# Side-chain changes in a minibinder against a ChrR-like cupin protein

The target is a bacterial ChrR-like cupin domain-containing protein.

Target sequence: MSTNPPAGSVYVDVDAMEWQSTPFPGIRIKILFQEPDGEGFTALFQADPGAKLPLHRHLGVEQSYIIEGSLVDDEGVCTAGNFVWRHPGSVHEAHSPDGLLGIGIFQRPNEFLETDNDDDD

Starting minibinder: SLAERLFAEAMALIEETRERFAGDTQVQQKVQLADLFVNFGRNSVRSTKMKKELYRLYIKILRAQ

Backbone model:
């Protein structure tokens, strides 16, 4: 039984995809690309006004292009039509006061650093 | 722990849903996302509260199929 060879180009019909919930309130995702044998991925993000990402470390380079709205941290603001990237090892919180639509390109998933006590076991 | 039990439940549901809906592209996209985020919760999230919320989210999404 033959197998199909891999295509050289993979076209993604983003409008045909559904927005999916994330564990972060007010943030939705469409996964556009995931490394088949690695941790890297590319996703389109949509965030409601006021949505936040809690404290996290960038384990690899994270790159973002903002299509609409803005992405804000303690160091600055990335507005529509602009680009920001993060050094591996860097740590911050981020939020979007007016909401956003953007593409994120991750060499590695971020590590979320908040801890808690959990006594319900 | 509850988080470990929820992780195991989520992983079992991922496998079950992948098999039951093998020809359904929309469901397979949800399975792919769940696989990504449930493993992310295990490997990259320190907060047990956040792990549990994440696992419950994807269990809910997959059970709705």
């Amino acid at each position: 039984m033959s197998t199909n060879p891999p295509a050289g180009s993979v076209y993604v019909d983003v409008d045909a995809m559904e927005w999916q919930s994330t564990p972060f309130p007010g943030i939705r995702i469409k996964i556009l690309f995931q490394e088949p044998d690695g941790e890297g991925f590319t996703a389109l993000f949509q965030a409601d006004p006021g949505a936040k990402l809690p404290l996290h470390r960038h384990l690899g380079v994270e790159q973002s292009y903002i299509i609409e709205g803005s992405l804000v941290d303690d160091e600055g603001v990335c507005t529509a039509g602009n680009f920001v990237w993060r050094h591996p090892g860097s740590v911050h919180e981020a939020h979007s006061p007016d909401g956003l639509l953007g593409i994120g390109i991750f060499q590695r998933p971020n590590e979320f650093l908040e801890t808690d006590n959990d006594d319900d076991d | 722990s509850l988080a470990e039990r929820l992780f195991a439940e989520a992983m079992a549901l991922i496998e079950e849903t992948r098999e039951r809906f093998a020809g359904d592209t929309q469901v397979q996209q949800k399975v792919q996302l769940a696989d990504l985020f449930v493993n992310f919760g295990r490997n990259s999230v320190r907060s047990t509260k956040m792990k549990k919320e994440l696992y419950r989210l994807y269990i809910k999404i997959l059970r709705a199929q």

All structures and binding outcomes here are computed predictions, and none has been measured.

## 1. R46M

With R46M in place, predicted binding is far weaker than for the parent sequence, here the starting design. In a binder loop, R46 forms a salt bridge with target E111, pairs backbones with F112 and lies against L113 and T115. The methionine variant cannot be placed reliably on the target. Losing the salt bridge is a plausible cause, even though arginine also sits near the target's positive R57. R46 stays.

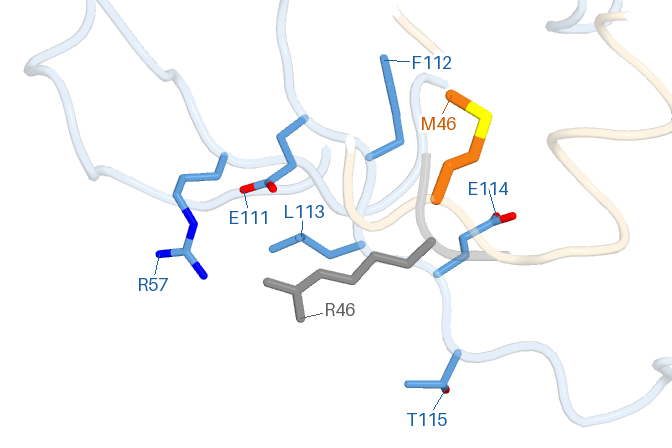
R46M with target R57 and E111 through T115, showing the old side chain in gray, the new in orange and target residues in blue. Each close-up shows one of several predicted models, with close polar atoms joined by dashes; the description keeps to bonds found in a majority of the models.

## 2. F37L

Predicted affinity for F37L shows no real departure from the parent sequence. F37, in binder helix 2, rests against target T22, P23 and I29. The smaller leucine only grazes S21 and I29, and binder Y58 loses its hydrogen bond to the target's S21 backbone. The contacts do not explain why this costs so little. F37 is kept.

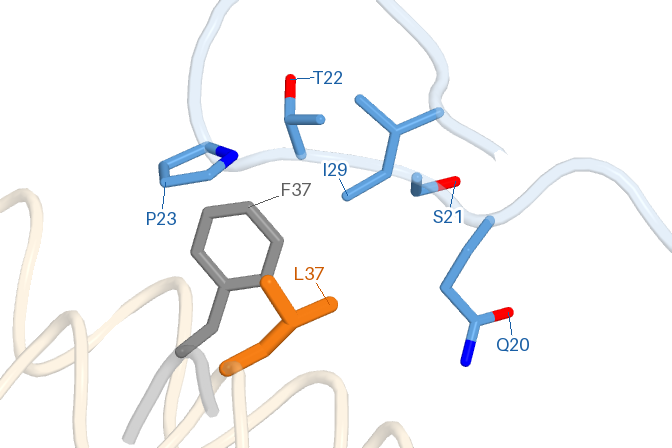
F37L with target Q20 through P23 and I29.

## 3. F40I

Built from the parent sequence, the F40I variant is predicted to be much the stronger binder. Both side chains at this helix 2 position meet target P109 and F112, but new contacts appear along the helix: binder Q29 with target M17, binder Q32 with target I31, and binder L36 with target F41.

The more compact isoleucine may let the helix seat better. That apparently outweighs losing binder L2's backbone hydrogen bond to target D121 and binder K52's salt bridge to target D118. F40I is carried forward.

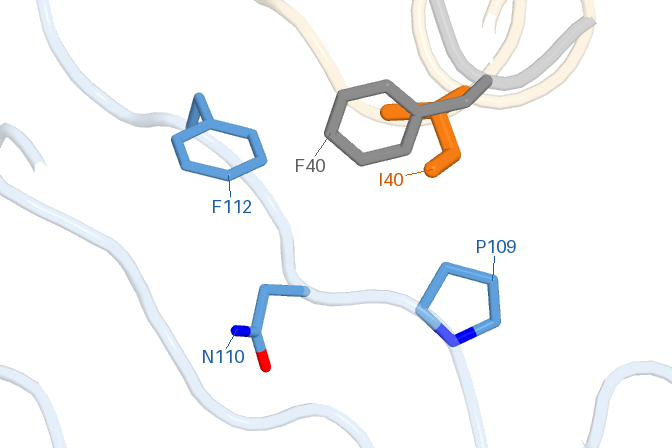
F40I with target P109, N110 and F112.

## 4. I40Y

Binding is modelled for I40Y, which hurts it badly. Tyrosine retains target P109 and F112, reaches N110 and hydrogen-bonds to its backbone, while binder K52 gains a salt bridge to target D120. However, binder Q32, F37 and S44 lose their packing against target I31, T22 and E111, respectively. The bulky ring probably disturbs the helix more than the new bonds can repay. I40 stays.

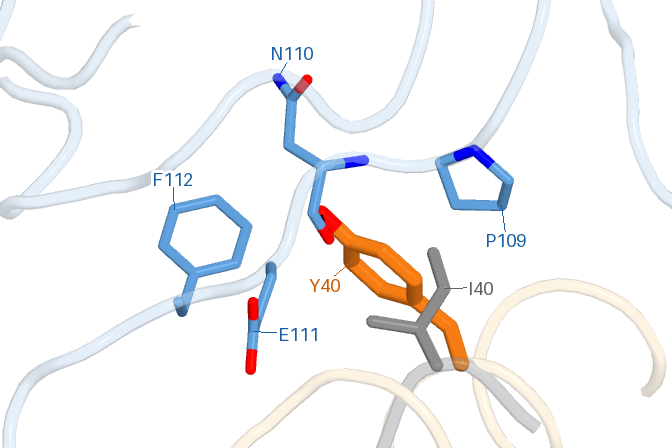
I40Y with target P109 through F112.

## 5. I40K

I40K is strongly unfavorable for predicted binding. Isoleucine sits against the nonpolar rings of target P109 and F112, whereas the lysine variant yields no dependable binding arrangement. A charged side chain probably suits this greasy patch poorly, and the parent sequence stands.

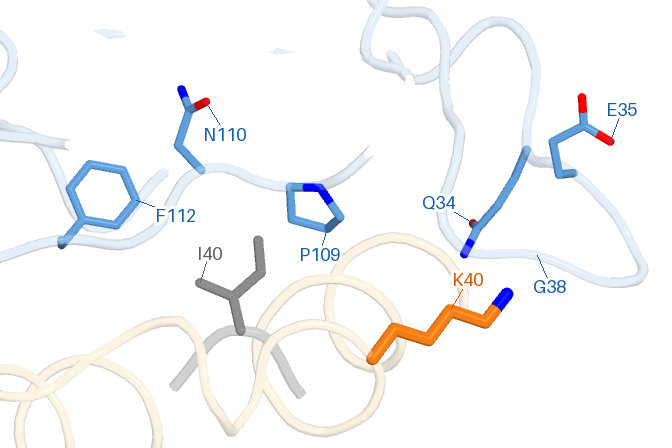
I40K laid onto the parent's pose, with target residues including Q34, E35, P109 and F112.

## 6. Q32K

The predicted outcome of Q32K is a loss of binding. In binder helix 2, Q32 packs against target I31 and Q34 and hydrogen-bonds to the latter. Lysine merely brushes Q34, and binder Q29 loses target M17. The neutral amide seems the better partner for the target's glutamine, and Q32 remains.

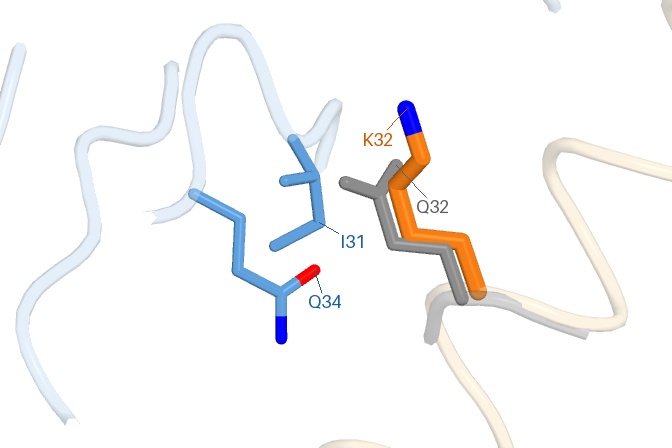
Q32K with target I31 and Q34.

## 7. L36S

With L36S in place, modelled binding is weaker than for the parent sequence. L36 extends from binder helix 2 onto target I31 and F41, while serine only skims Q34. Binder Q29, Q32 and F37 also lose target M17, I31 and I29, respectively. Serine is probably too short and polar to cover this hydrophobic surface. L36 is retained.

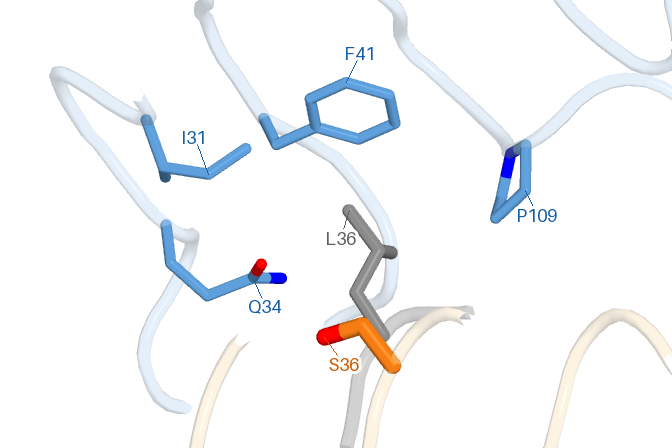
L36S with target I31, Q34, F41 and P109.

## 8. L54T

Predicted affinity for L54T improves over the parent sequence. In binder helix 3, both leucine and threonine rest on target P23. Elsewhere, binder K52 regains its salt bridge to target D118, while binder S47 loses its packing against target T115. A shorter side chain may let the helix settle more comfortably against the proline, though the local contact alone does not explain the gain. L54T joins F40I in the parent sequence.

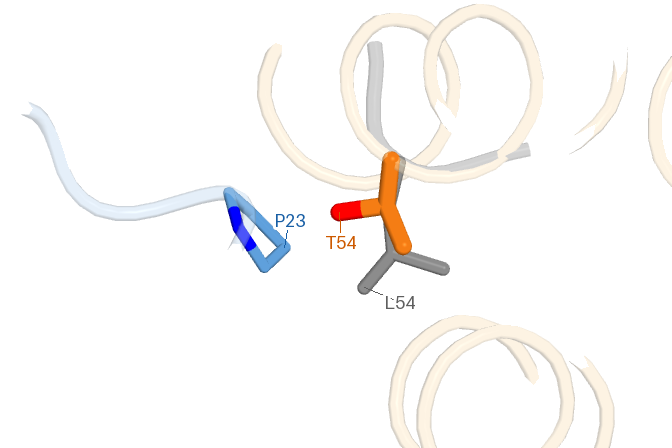
L54T with target P23.

## 9. Q26N

The Q26N variant is predicted to bind neither more strongly nor more weakly than the parent sequence. Q26, in binder helix 2, just reaches target A16 and E18, and asparagine makes similarly faint contact with E18 and Q20. Shortening a peripheral amide appears to matter little. Q26 stays.

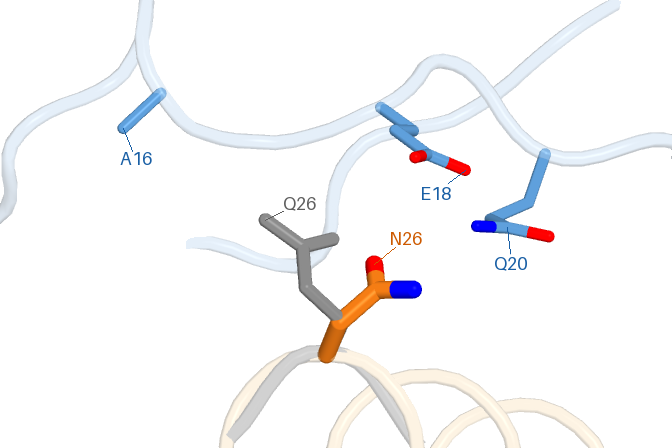
Q26N with target A16, E18 and Q20.

## 10. L33D

Binding is computed for L33D, which weakens it. L33, in binder helix 2, lies against target Q20, I29 and I31. Aspartate keeps Q20 and I31 but gives up I29, and binder Q32, F37 and I40 lose target I31, T22 and F112, respectively. A carboxylate beside two isoleucines is likely costly to strip of water, which could unsettle its neighbors. The mutation is dropped.

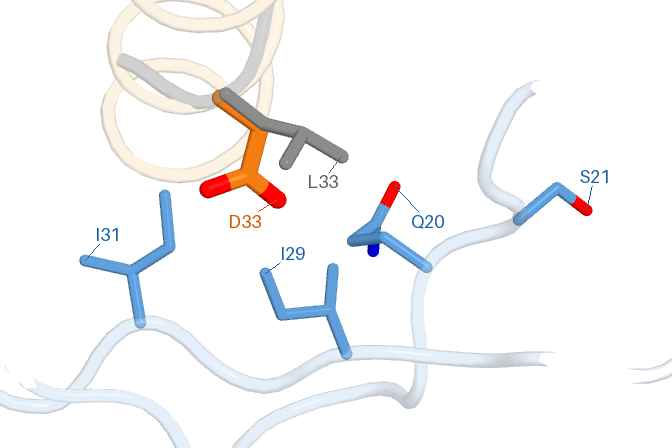
L33D with target Q20, S21, I29 and I31.

## 11. L57F

L57F is unfavorable for predicted binding. Either residue in binder helix 3 contacts target S21, T22 and P23, but the surroundings shift. Binder F37 trades target I29 for F24, and binder Y58 loses its hydrogen bond to target S21. Binder Q26 and S47 pick up target E18 and T115, apparently without compensating. The larger ring may crowd this stretch. L57 remains.

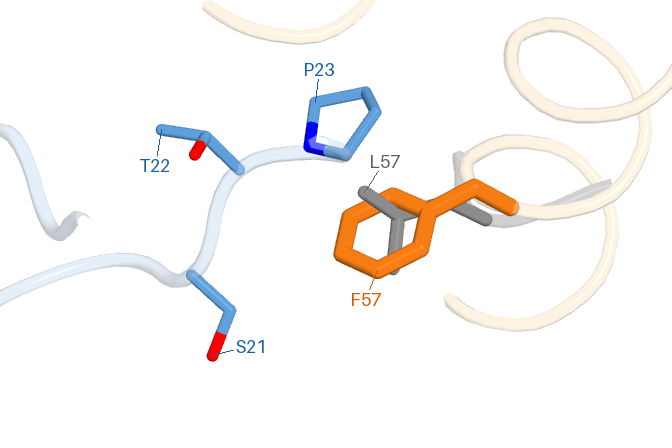
L57F with target S21, T22 and P23.

## 12. T48R

The computed outcome of T48R is no real change in binding. At the start of binder helix 3, both residues hydrogen-bond through their backbone to target D116 and touch D118 and D120. Arginine adds a hydrogen bond to the D118 backbone but forms no salt bridge with this acidic tail, so the shared contacts may be what counts. T48 is kept.

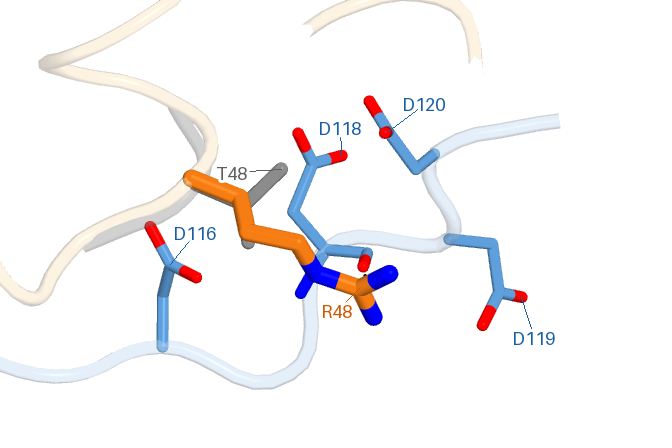
T48R with target D116 and D118 through D120.

## 13. I40Y

With I40Y in place, now alongside T54, predicted binding is far weaker than for the parent sequence. Tyrosine again keeps target P109 and F112 and adds packing and a hydrogen bond at N110. This time binder S44 and V45 lose their packing against target E111 and F112. The same result in two backgrounds supports the inference that a large ring fits poorly here. I40 stays.

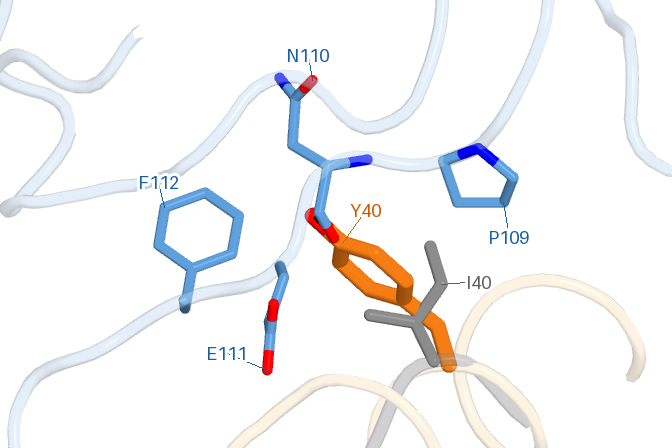
I40Y with target P109, N110, E111 and F112.

## 14. L33T

Predicted affinity for L33T is an improvement over the parent sequence. Of leucine's target partners Q20, I29 and I31, threonine retains only Q20. Binder Q26 gains packing against target E18, while binder K30 and L57 lose target Q20 and P23.

This thinner set of contacts does not explain the gain. Since aspartate fares worse than leucine, one possibility is that a small polar residue suits the spot beside target Q20 provided it is uncharged. L33T is carried forward.

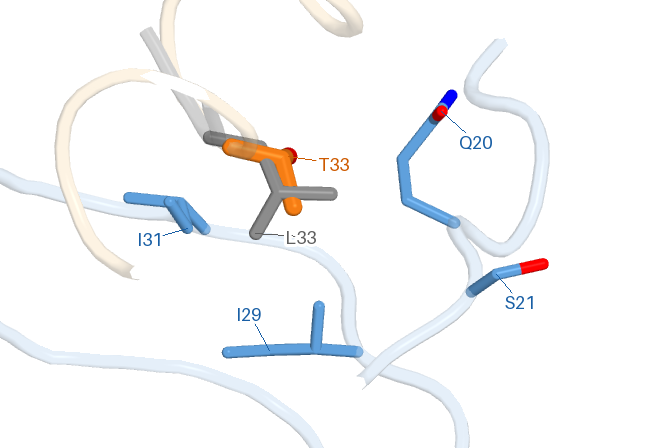
L33T with target Q20, S21, I29 and I31.

## 15. Y58N

Built from the updated parent sequence, Y58N is predicted to be a far weaker binder. Y58, in binder helix 3, hydrogen-bonds to the target's S21 backbone and leans on P23. Asparagine holds no lasting contact, probably because it lacks the reach.

Hydrogen bonds from binder S1 and A3 to target D120, and from binder Q32 to target Q34, also disappear. New contacts from binder N43 to target L59 and P109 do not appear to make up the difference. Y58 stays.

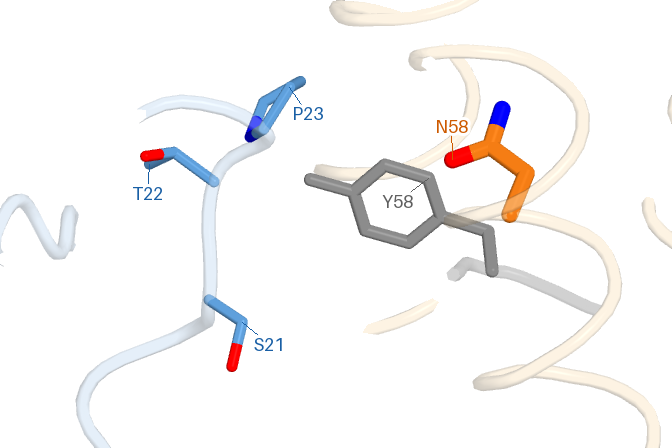
Y58N with target S21, T22 and P23.

## 16. I61V

Binding is modelled for I61V, which neither helps nor hurts. I61, in binder helix 3, only grazes target S21, and the shorter valine makes no consistent contact. There seems to be little to lose at this edge of the interface, and I61 is kept.

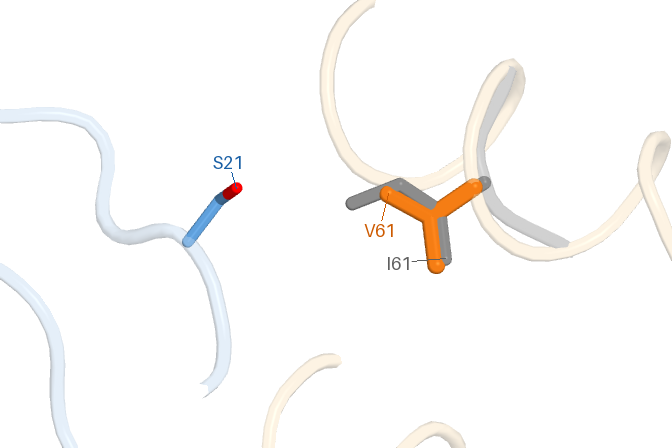
I61V with target S21.

## The best design and what the predictions favor

The best design is L33T/F40I/L54T, predicted to bind far better than the starting sequence.

Final sequence: SLAERLFAEAMALIEETRERFAGDTQVQQKVQTADLFVNIGRNSVRSTKMKKETYRLYIKILRAQ

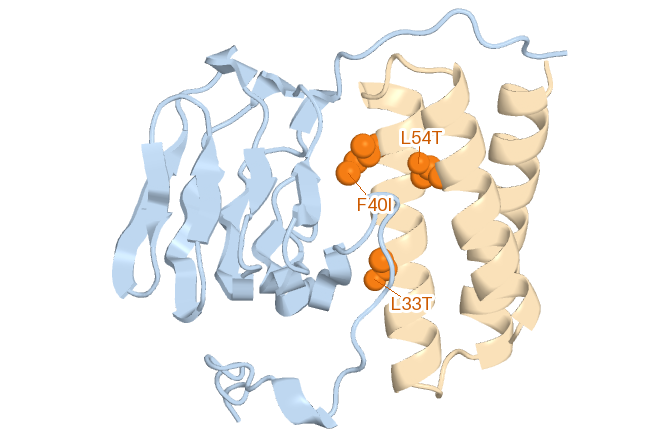
The final complex, with the target in pale blue, the binder in pale orange and the side chains of binder T33, I40 and T54 as orange spheres.

Along binder helix 2, the predictions favor compact hydrophobic side chains: isoleucine at 40 against target P109 and F112, and leucine at 36 against target I31 and F41. They prefer glutamine at 32 to hydrogen-bond with target Q34, and small, neutral threonine at 33. In the following loop, they favor arginine at 46, paired with target E111. In helix 3, they favor threonine at 54, leucine at 57 and tyrosine at 58 along target S21 through P23.

The changes to avoid in the binder are aromatic rings or lysine at 40, lysine at 32, aspartate at 33, serine at 36, methionine at 46, phenylalanine at 57 and asparagine at 58. Positions 26, 37, 48 and 61 each tolerate the one substitution tried. An added hydrogen bond does not guarantee better predicted binding, so judge each side chain by how the whole helix fits around it.